The starting design is a nanobody modelled against a lipocalin-like domain-containing protein from the Terrabacteria group. The binding predictions here, structures and outcomes alike, come from computation and were not measured.

Target sequence: MERRTPFVGTWDVVSSPDFDYDYLSMEVAPYVRLRQEGGRIVGNYQVGLQTGNLDGWLEGADRVVFSFEGMDELDPVNGAGTLSLKDDRLTFVLRYHQGDGFTYECERRR

Starting nanobody: QVQLQESGGGLVQAGGSLRVSCAASGRTPNILTMAWFRQAPGKEREFLAAMSIKGRTEYGDSVRGRFTISRDYAKNSVDLQLDGLRPEDTAVYYCAASLGVHFGRVSERYYYWGQGTQVTVSS

Folding the sequences together gives this model.
Amino acid sequence: MERRTPFVGTWDVVSSPDFDYDYLSMEVAPYVRLRQEGGRIVGNYQVGLQTGNLDGWLEGADRVVFSFEGMDELDPVNGAGTLSLKDDRLTFVLRYHQGDGFTYECERRR
Amino acid sequence: QVQLQESGGGLVQAGGSLRVSCAASGRTPNILTMAWFRQAPGKEREFLAAMSIKGRTEYGDSVRGRFTISRDYAKNSVDLQLDGLRPEDTAVYYCAASLGVHFGRVSERYYYWGQGTQVTVSS
Repeated sequence: MERRTPFVGTWDVVSSPDFDYDYLSMEVAPYVRLRQEGGRIVGNYQVGLQTGNLDGWLEGADRVVFSFEGMDELDPVNGAGTLSLKDDRLTFVLRYHQGDGFTYECERRR
Repeated sequence: QVQLQESGGGLVQAGGSLRVSCAASGRTPNILTMAWFRQAPGKEREFLAAMSIKGRTEYGDSVRGRFTISRDYAKNSVDLQLDGLRPEDTAVYYCAASLGVHFGRVSERYYYWGQGTQVTVSS
């Protein structure tokens, strides 16, 4: 049986160095939801007014590198990012194409 | 929920300088994507400059090298320094903002607008 990665599951965004929590939770409790599909890590997220899907792969035991596409309010956006796991805490990074990079600190939902 | 107030407009001679300021207030976060546009009578609204949340900037082609956008994060304000002014720069200057995280050149990207401040450049 293939070993399931510790990335799989729903992660609540609890803080960010870039935004206060009131912004992050304007629409929904902010989250990243991750699944494993064969050798890929895929998911979806909402943080503040940004939503999207991500598709990536493991680089080492504790890091995912991904691309994403989504919406910033009503405008389509895309970019690249990373997920890093340490002590059951997830660091989620979105770097927008021709834009800024943002970091979100997450805890496992359950 | 965001309110924008421009200030600093006025009359200036060609070759002169002027600084327009935009103060943001309201219940939204202290960090906004902000931009400046202008509109002269009978013309379409023109993109001048934008600044992302983390300070990335973009300038319209007609003002690159002459105008400088800057942000005061403590005051939630964005200023546009207008140097080398020409009579063609005469217009109402508008501040615009969005709660999103990217910026763009088109006015439809921005949902909050000030009332504008008049800049008049005499020959």

Numbering runs sequentially along each chain. The nanobody sits on an acidic surface using two loops. CDR2 lies against the target's Asp18, Phe19, Asp100 and Phe102. CDR3 follows the target's Asp72 to Asp75 and sets its Val101 among the target's Phe19, Gln50, Tyr96 and Phe102.

Each variant is compared with the parent sequence, the best design so far. Mutated residues are always the nanobody's, and the partners they touch are the target's.

Problem. What happens with arginine in place of Ser52, valine in place of Leu99 and leucine in place of Tyr111? Ser52 hydrogen-bonds to the target's Asp100, Leu99 touches Tyr23, Leu49 and Glu73, and Tyr111 rests on Glu73 and Leu74.

Solution. Computed binding goes down sharply. No reliable pose emerges, so the loss cannot be traced to particular contacts.

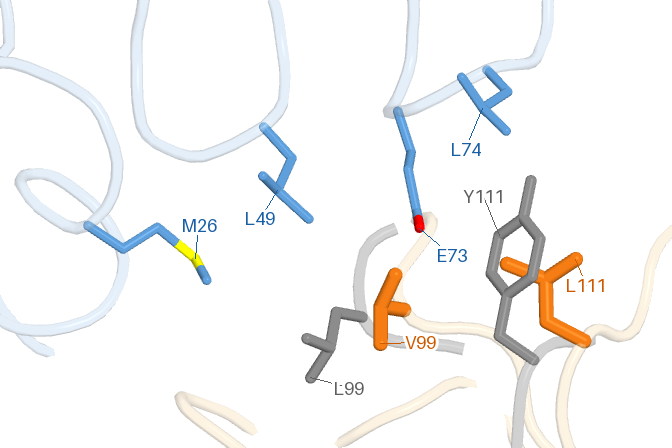
Valine in place of Leu99 and leucine in place of Tyr111 near the target's Met26, Leu49, Glu73 and Leu74, with old side chains gray, new ones orange and target residues blue. In every panel, a dashed line is a polar contact in that particular model; the discussion ignores those that don't recur across predictions.

Problem. How does a variant fare with lysine in place of Ile53, histidine in place of Lys54, tyrosine in place of His102 and valine in place of Tyr111? Ile53 touches the target's Phe19 and Phe102, Lys54 pairs with Asp18, His102 meets Asp72 and Val77, and Tyr111 meets Glu73 and Leu74.

Solution. It is far inferior by the score. Its placement is again uncertain, though removing a salt bridge and putting charge against aromatic rings are plausible costs.

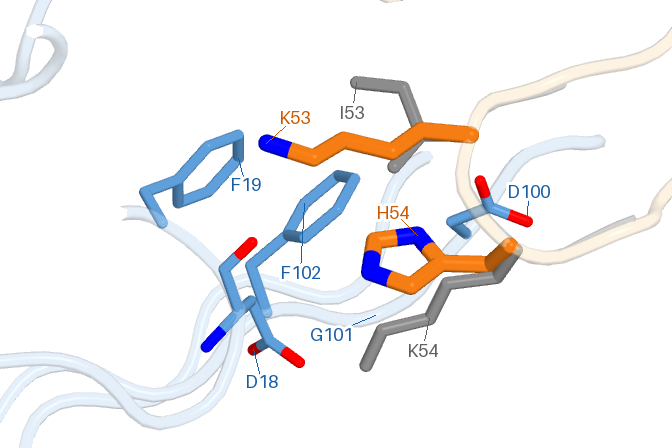
Histidine in place of Lys54 and lysine in place of Ile53, laid onto the parent's pose by the target's Asp18, Phe19 and Phe102.

Problem. What follows from leucine in place of Ile53, arginine in place of Gly100 and histidine in place of Tyr111? Ile53 lies on the target's Phe19 and Phe102, Gly100 bonds through its backbone to Glu73, and Tyr111 touches Glu73 and Leu74.

Solution. The modelled interaction gets stronger, and this variant becomes the parent sequence. Arg100 forms salt bridges with the target's Glu73 and Asp75, His111 hydrogen-bonds to Glu73, and Leu53 touches Phe102 while its backbone bonds to Asp100. Added positive charge probably suits the acidic stretch, although the mutations share the credit.

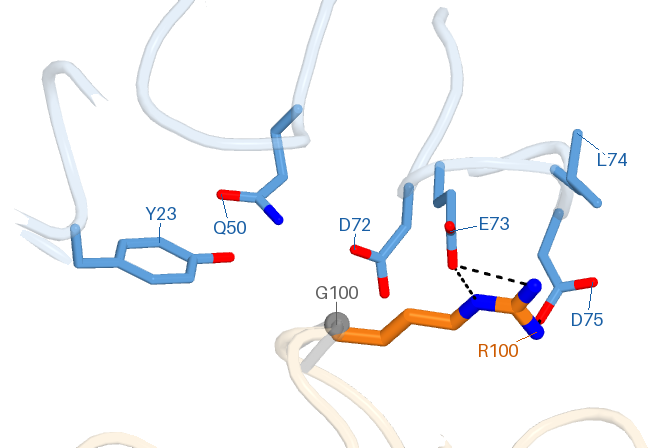
Arginine in place of Gly100 beside the target's Asp72, Glu73 and Asp75.

Problem. What is the effect of arginine in place of Leu99, isoleucine in place of His102 and arginine in place of His111? Leu99 contacts the target's Tyr23 and Leu49, His102 makes a backbone bond to Asp72, and His111 bonds to Glu73.

Solution. The combination is computed to be highly unfavorable. Arg111 pairs with the target's Glu73, but Arg99 only grazes its neighbors, and Ile102 rests on Val77 without the Asp72 bond. The lost backbone bonds may outweigh the new charge pair.

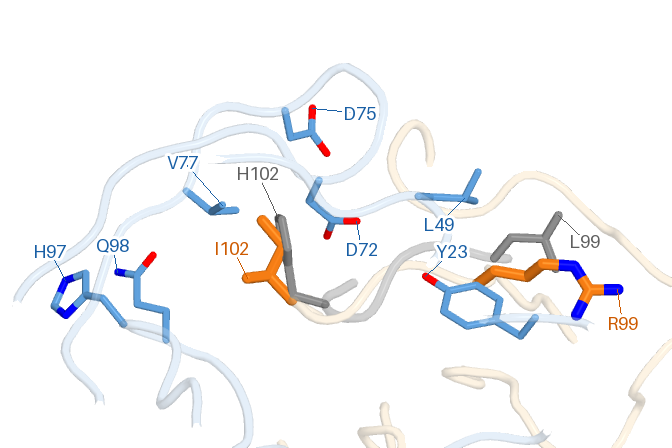
Isoleucine in place of His102 and arginine in place of Leu99 near the target's Tyr23, Leu49, Asp72 and Val77.

Problem. What about aspartate in place of Glu58, arginine in place of Leu99 and tyrosine in place of His111? Glu58 has no lasting partner, Leu99 meets the target's Tyr23 and Leu49, and His111 bonds to Glu73.

Solution. This is expected to be a much weaker binder. Asp58 stays free, while Arg99 and Tyr111 merely brush the target. Losing the hydrogen bonds to Tyr23 and Glu73 may be responsible.

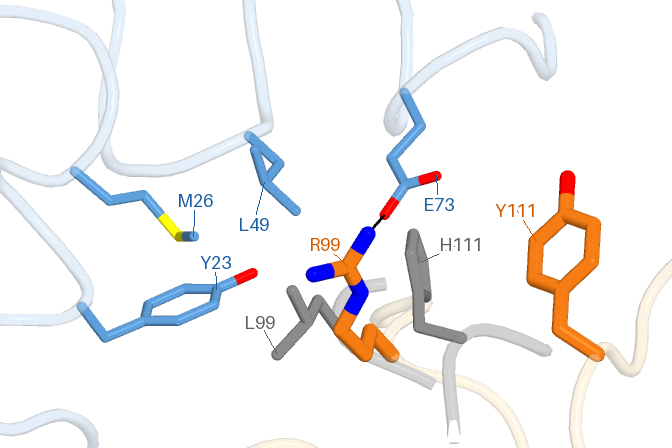
Arginine in place of Leu99 and tyrosine in place of His111 near the target's Tyr23, Met26, Leu49 and Glu73.

Problem. How does the design respond to phenylalanine in place of Leu99, serine in place of Arg100, serine in place of His102 and glutamate in place of Arg109? Leu99 touches the target's Tyr23 and Leu49, His102 bonds to Asp72, and both arginines pair with Asp75, Arg100 also with Glu73.

Solution. The modelled interaction gets much weaker. Phe99 keeps only the target's Leu49 and Ser100 bonds to Asp72, while Ser102 and Glu109 engage little or nothing. Making CDR3 more negative probably suits this acidic surface poorly.

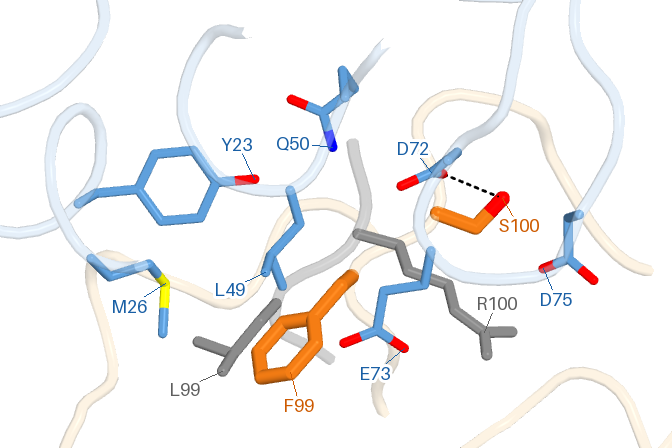
Phenylalanine in place of Leu99 and serine in place of Arg100 near the target's Leu49, Asp72, Glu73 and Asp75.

Problem. In CDR1, what comes of serine in place of Pro29, leucine in place of Asn30 and alanine in place of Leu32? Asn30 grazes the target's Asp18, and the others have no regular partner.

Solution. Computed binding goes up, and these mutations join the parent sequence. Ser29 touches the target's Asp20 and hydrogen-bonds to Asp22, Leu30 lies against Asp22 and Tyr23, and Ala32 stays free. The gain likely comes from bringing CDR1 into the interface.

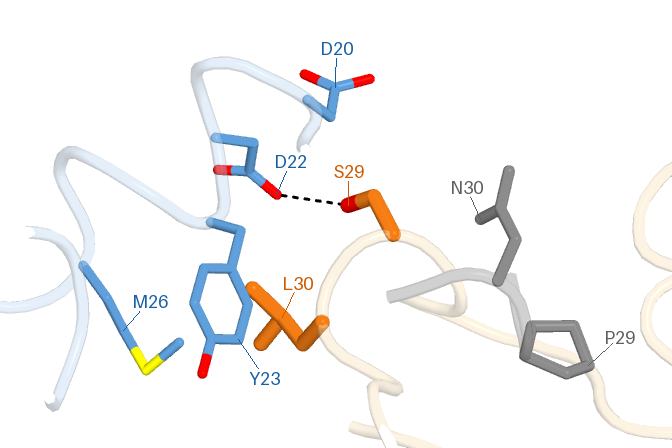
Serine in place of Pro29 and leucine in place of Asn30 by the target's Asp20, Asp22 and Tyr23, with the old binder laid onto the new pose.

Problem. What results from asparagine in place of Leu30, leucine in place of Ala32, arginine in place of Leu53 and serine in place of His102? Leu30 touches the target's Asp22 and Tyr23, Ala32 is free, Leu53 covers Phe19 and Phe102, and His102 bonds to Asp72.

Solution. The variant is far inferior by the score. Asn30 keeps the target's Tyr23, and Ser102 adds a bond to Asp72. Arg53 leaves the aromatic pair for the Asp18 backbone, and Leu32 covers those rings instead, perhaps a poor exchange.

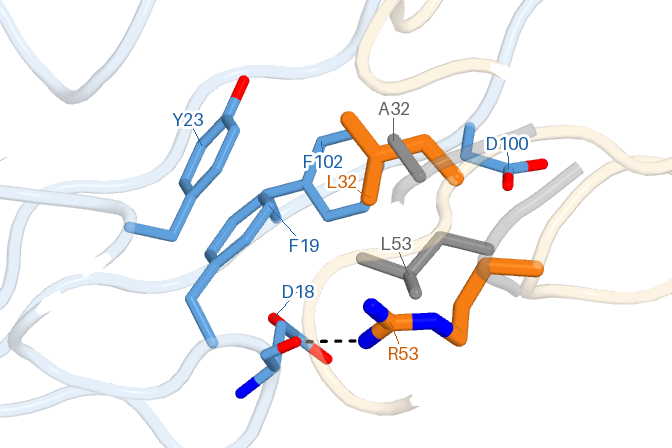
Arginine in place of Leu53 and leucine in place of Ala32 near the target's Asp18, Phe19 and Phe102.

Problem. What happens with arginine in place of Leu99, threonine in place of His102, isoleucine in place of Phe103 and serine in place of Val106? Leu99 meets the target's Tyr23 and Leu49, His102 bonds to Asp72, and the other two lack stable contacts.

Solution. The set is computed to be favorable and enters the parent sequence. Arg99 holds the backbone bond to the target's Tyr23 and lies along Met26 and Leu49. Thr102 keeps its backbone bond to Asp72 and adds a side-chain one, while Ile103 and Ser106 remain free. Arg99 also appeared in two losing variants, so its value seems to depend on its neighbors, possibly Thr102 and His111.

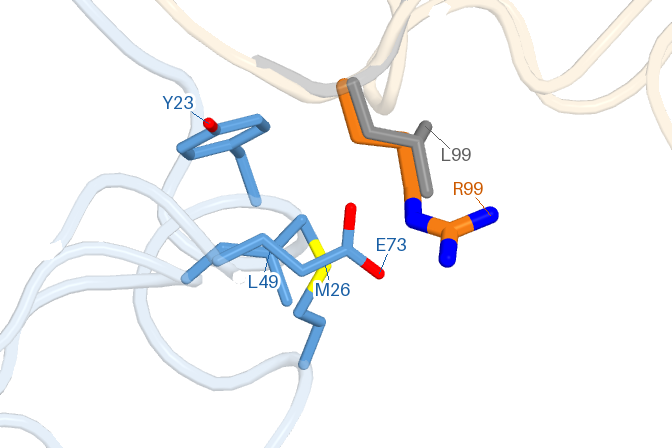
Arginine in place of Leu99 by the target's Tyr23, Met26, Leu49 and Glu73.

Problem. What is the effect of alanine in place of Arg27, threonine in place of Ser29, glutamate in place of Leu30 and phenylalanine in place of Arg99? Arg27 and Ser29 bond to the target's Asp22, Leu30 and Arg99 touch Met26, and Arg99 also meets Tyr23 and Leu49.

Solution. Computed binding goes down. Glu30 still touches the target's Met26, while Phe99 trades it for Glu73. Neither Ala27 nor Thr29 bonds to Asp22, and that loss, along with reduced positive charge, is a likely cause.

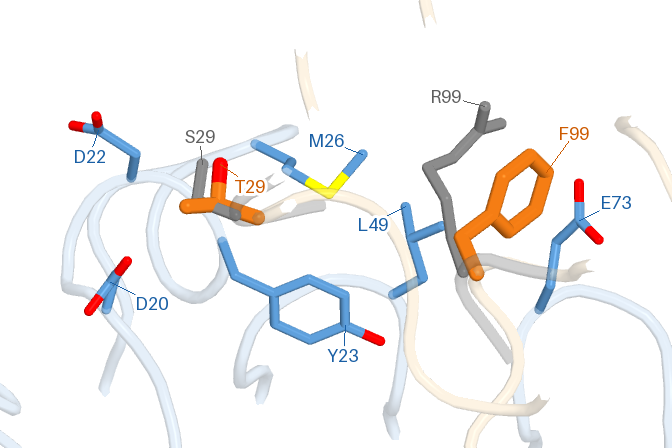
Phenylalanine in place of Arg99 and threonine in place of Ser29 near the target's Asp20, Asp22, Leu49 and Glu73.

Problem. How does a variant fare with lysine in place of Arg27, histidine in place of Leu30, leucine in place of Arg100 and proline in place of Val101? Arg27 pairs with the target's Asp22, Leu30 touches Met26, Arg100 pairs with Glu73 and Asp75, and Val101 sits among aromatic rings while bonding to Asp72.

Solution. It is expected to be a far weaker binder. His30 keeps the target's Met26, but Lys27 hardly reaches Asp22 and Leu100 cannot form salt bridges. Pro101, lacking a backbone NH, loses the Asp72 bond, along with Phe19 and Tyr96. These losses probably compound.

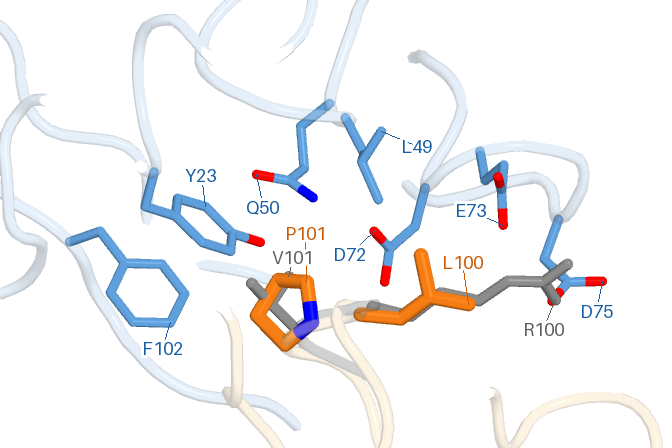
Proline in place of Val101 and leucine in place of Arg100 near the target's Gln50, Asp72, Glu73 and Phe102.

Problem. What about alanine in place of Ser29, tyrosine in place of Leu30, lysine in place of Arg100 and leucine in place of Val101? In order, the old residues engage the target's Asp22, Met26, the Glu73 and Asp75 pair, and the aromatic cluster.

Solution. The modelled interaction gets weaker. Lys100 and Leu101 preserve the main contacts, and Tyr30 adds some. Ala29 loses the bond to the target's Asp22, as does the backbone of Leu53 to Asp100, but the contacts do not clearly explain the decline.

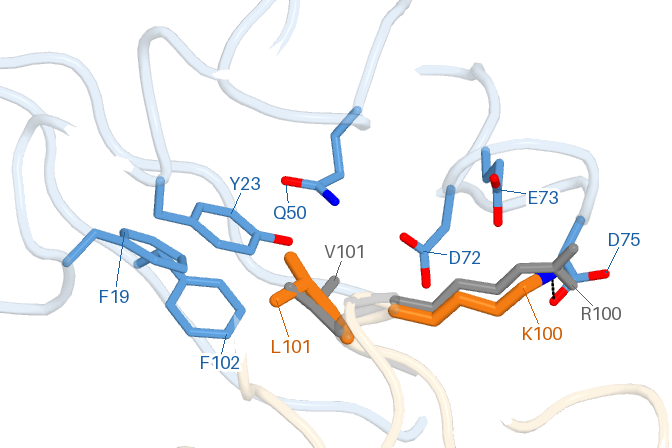
Leucine in place of Val101 and lysine in place of Arg100 near the target's Phe19, Glu73, Asp75 and Phe102.

Problem. What follows from glutamate in place of Arg56, histidine in place of Arg99 and serine in place of Arg100? Arg56 lies on the target's Gln98 and Gly99, Arg99 meets Tyr23, Met26 and Leu49, and Arg100 pairs with Glu73 and Asp75.

Solution. The result is inferior by the score. His99 keeps the same partners, but Ser100 offers only a hydrogen bond to the target's Glu73, and Glu56 sits near the like charge of Asp100. Poorer charge complementarity is the likely reason.

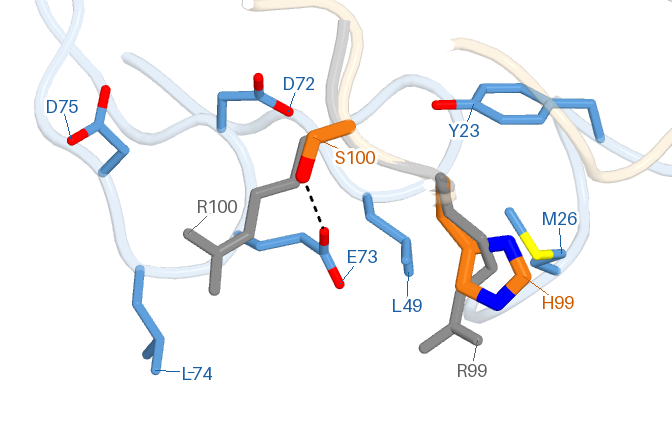
Histidine in place of Arg99 and serine in place of Arg100 near the target's Tyr23, Met26, Glu73 and Asp75.

Problem. What comes of lysine in place of Arg27, asparagine in place of Ser52, histidine in place of Leu53 and tyrosine in place of His111? Arg27 pairs with the target's Asp22, Ser52 and Leu53 bond to Asp100, Leu53 also covers Phe19 and Phe102, and His111 bonds to Glu73.

Solution. Computed binding goes down steeply. Asn52 and Tyr111 retain their bonds, and His53 still touches the rings. However, CDR1 lets go of the target's Asp22 and CDR2 loses backbone bonds to Asp100, which may leave both loops less secure.

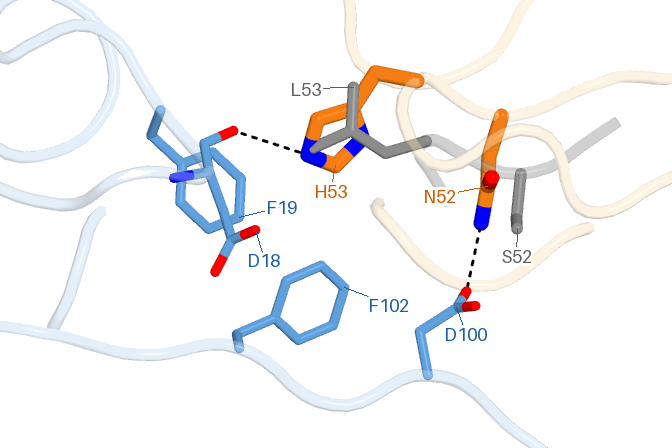
Histidine in place of Leu53 and asparagine in place of Ser52 near the target's Asp18, Phe19, Asp100 and Phe102.

Problem. How does the design respond to threonine in place of Ser29, glycine in place of Ser52 and glutamine in place of Arg109? Ser29 bonds to the target's Asp22, Ser52 to Asp100, and Arg109 pairs with Asp75.

Solution. Computed binding is about unchanged, and the parent sequence stays. Thr29 keeps the bond to the target's Asp22, and Gln109 hydrogen-bonds to Asp75. Gly52 makes no contact, and CDR2 backbone bonds to Asp100 disappear, suggesting that these bonds and the Arg109 salt bridge are dispensable here.

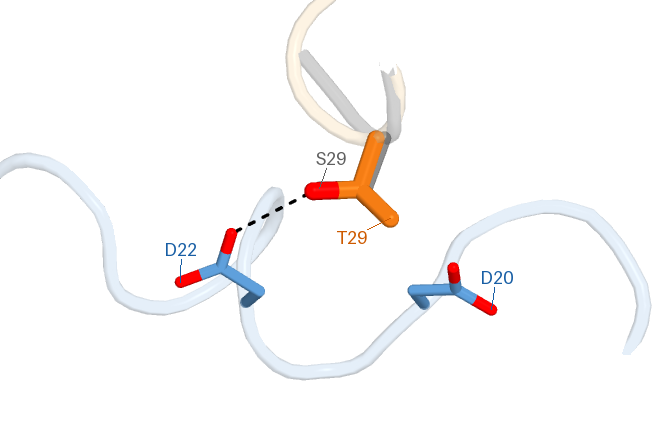
Threonine in place of Ser29 beside the target's Asp20 and Asp22.

Problem. What results from serine in place of Ala32, glutamine in place of Leu53 and phenylalanine in place of Lys54? Ala32 brushes the target's Tyr23, Leu53 covers Phe19 and Phe102, and Lys54 bonds to Asp18, Asp100 and the Gly101 backbone.

Solution. These mutations are computed to be strongly unfavorable. Ser32 is free, and Gln53 puts a polar group against the target's rings. Phe54 fills the lysine's space but lacks the amine that bonded to Asp18 and Gly101, probably an important loss.

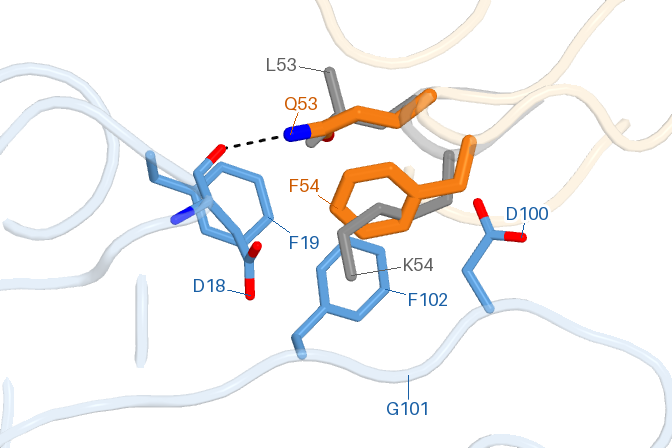
Phenylalanine in place of Lys54 and glutamine in place of Leu53 near the target's Asp18, Phe19, Gly101 and Phe102.

Problem. What happens with asparagine in place of Arg27, histidine in place of Ser52, histidine in place of Lys54 and leucine in place of Arg56? The old residues engage, in order, the target's Asp22, Asp100, Asp18 and Gln98, among others.

Solution. The modelled interaction gets far weaker. The nanobody shifts, His52 skims the target's Tyr23, and the other new residues find no lasting partner. Removing so much positive charge may undo the original placement.

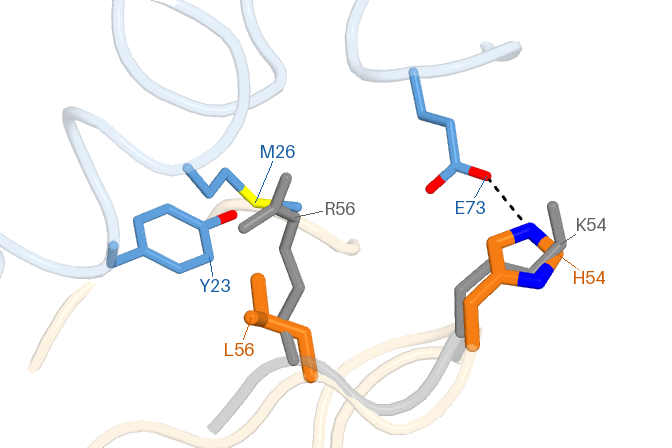
Histidine in place of Lys54 and leucine in place of Arg56, with the old binder laid onto the new pose and the target's Tyr23, Met26 and Glu73 drawn.

Problem. What is the effect of asparagine in place of Leu30, leucine in place of Ala32, serine in place of Arg100 and tyrosine in place of His111? Leu30 touches the target's Met26, Ala32 grazes Tyr23, Arg100 pairs with Glu73 and Asp75, and His111 bonds to Glu73.

Solution. The variant is expected to be a weaker binder. Asn30 keeps the target's Met26, Leu32 reaches Phe19 and Tyr23, Ser100 bonds to Glu73, and Tyr111 disengages. Arg99 now pairs with Glu73, apparently too little to offset losing the Arg100 salt bridges and the CDR1 bonds to Asp22.

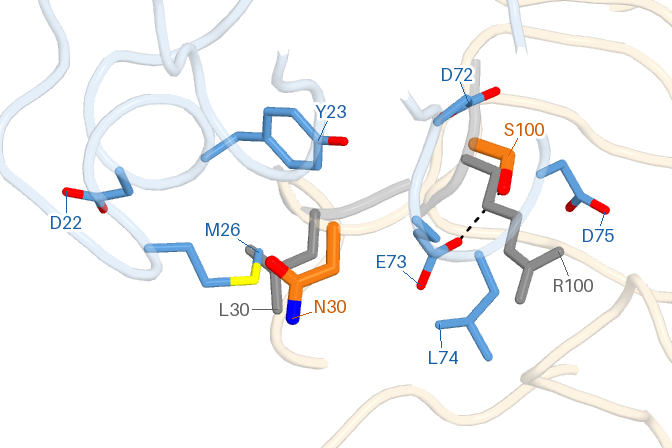
Serine in place of Arg100 and asparagine in place of Leu30 near the target's Asp22, Met26, Glu73 and Asp75.

The best design is the parent sequence that carries Ser29, Leu30, Ala32, Leu53, Arg99, Arg100, Thr102, Ile103, Ser106 and His111. It is far superior to the start by the score, and its interface is predicted with confidence.

Best nanobody: QVQLQESGGGLVQAGGSLRVSCAASGRTSLIATMAWFRQAPGKEREFLAAMSLKGRTEYGDSVRGRFTISRDYAKNSVDLQLDGLRPEDTAVYYCAASRRVTIGRSSERYHYWGQGTQVTVSS

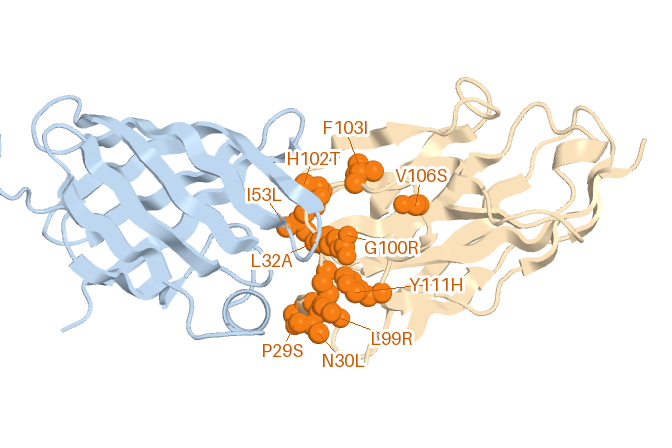
The whole final complex, with the target pale blue, the nanobody pale orange and side chains that differ from the start as orange spheres.

The predictions favor a binder that meets this target's acids with well-placed positive charges and hydrogen bonds. The nanobody's Lys54 faces the target's Asp18, Arg27 and Ser29 face Asp22, Arg100 spans Glu73 and Asp75, Thr102 holds Asp72, and His111 bonds to Glu73. They also favor compact nonpolar side chains on the aromatic patch, with Leu53 on the target's Phe19 and Phe102 and Val101 reaching those rings and Tyr96. Leu30 and, in the right surroundings, Arg99 cover the target's Met26. Positions 29, 52 and 109 appear to allow some variation.

Since mutations always came in groups, each preference is an inference. The predictions argue against acidic side chains near the target's own acids, polar replacements for Leu53, proline at position 101, and giving up Arg27, Lys54 or Arg100.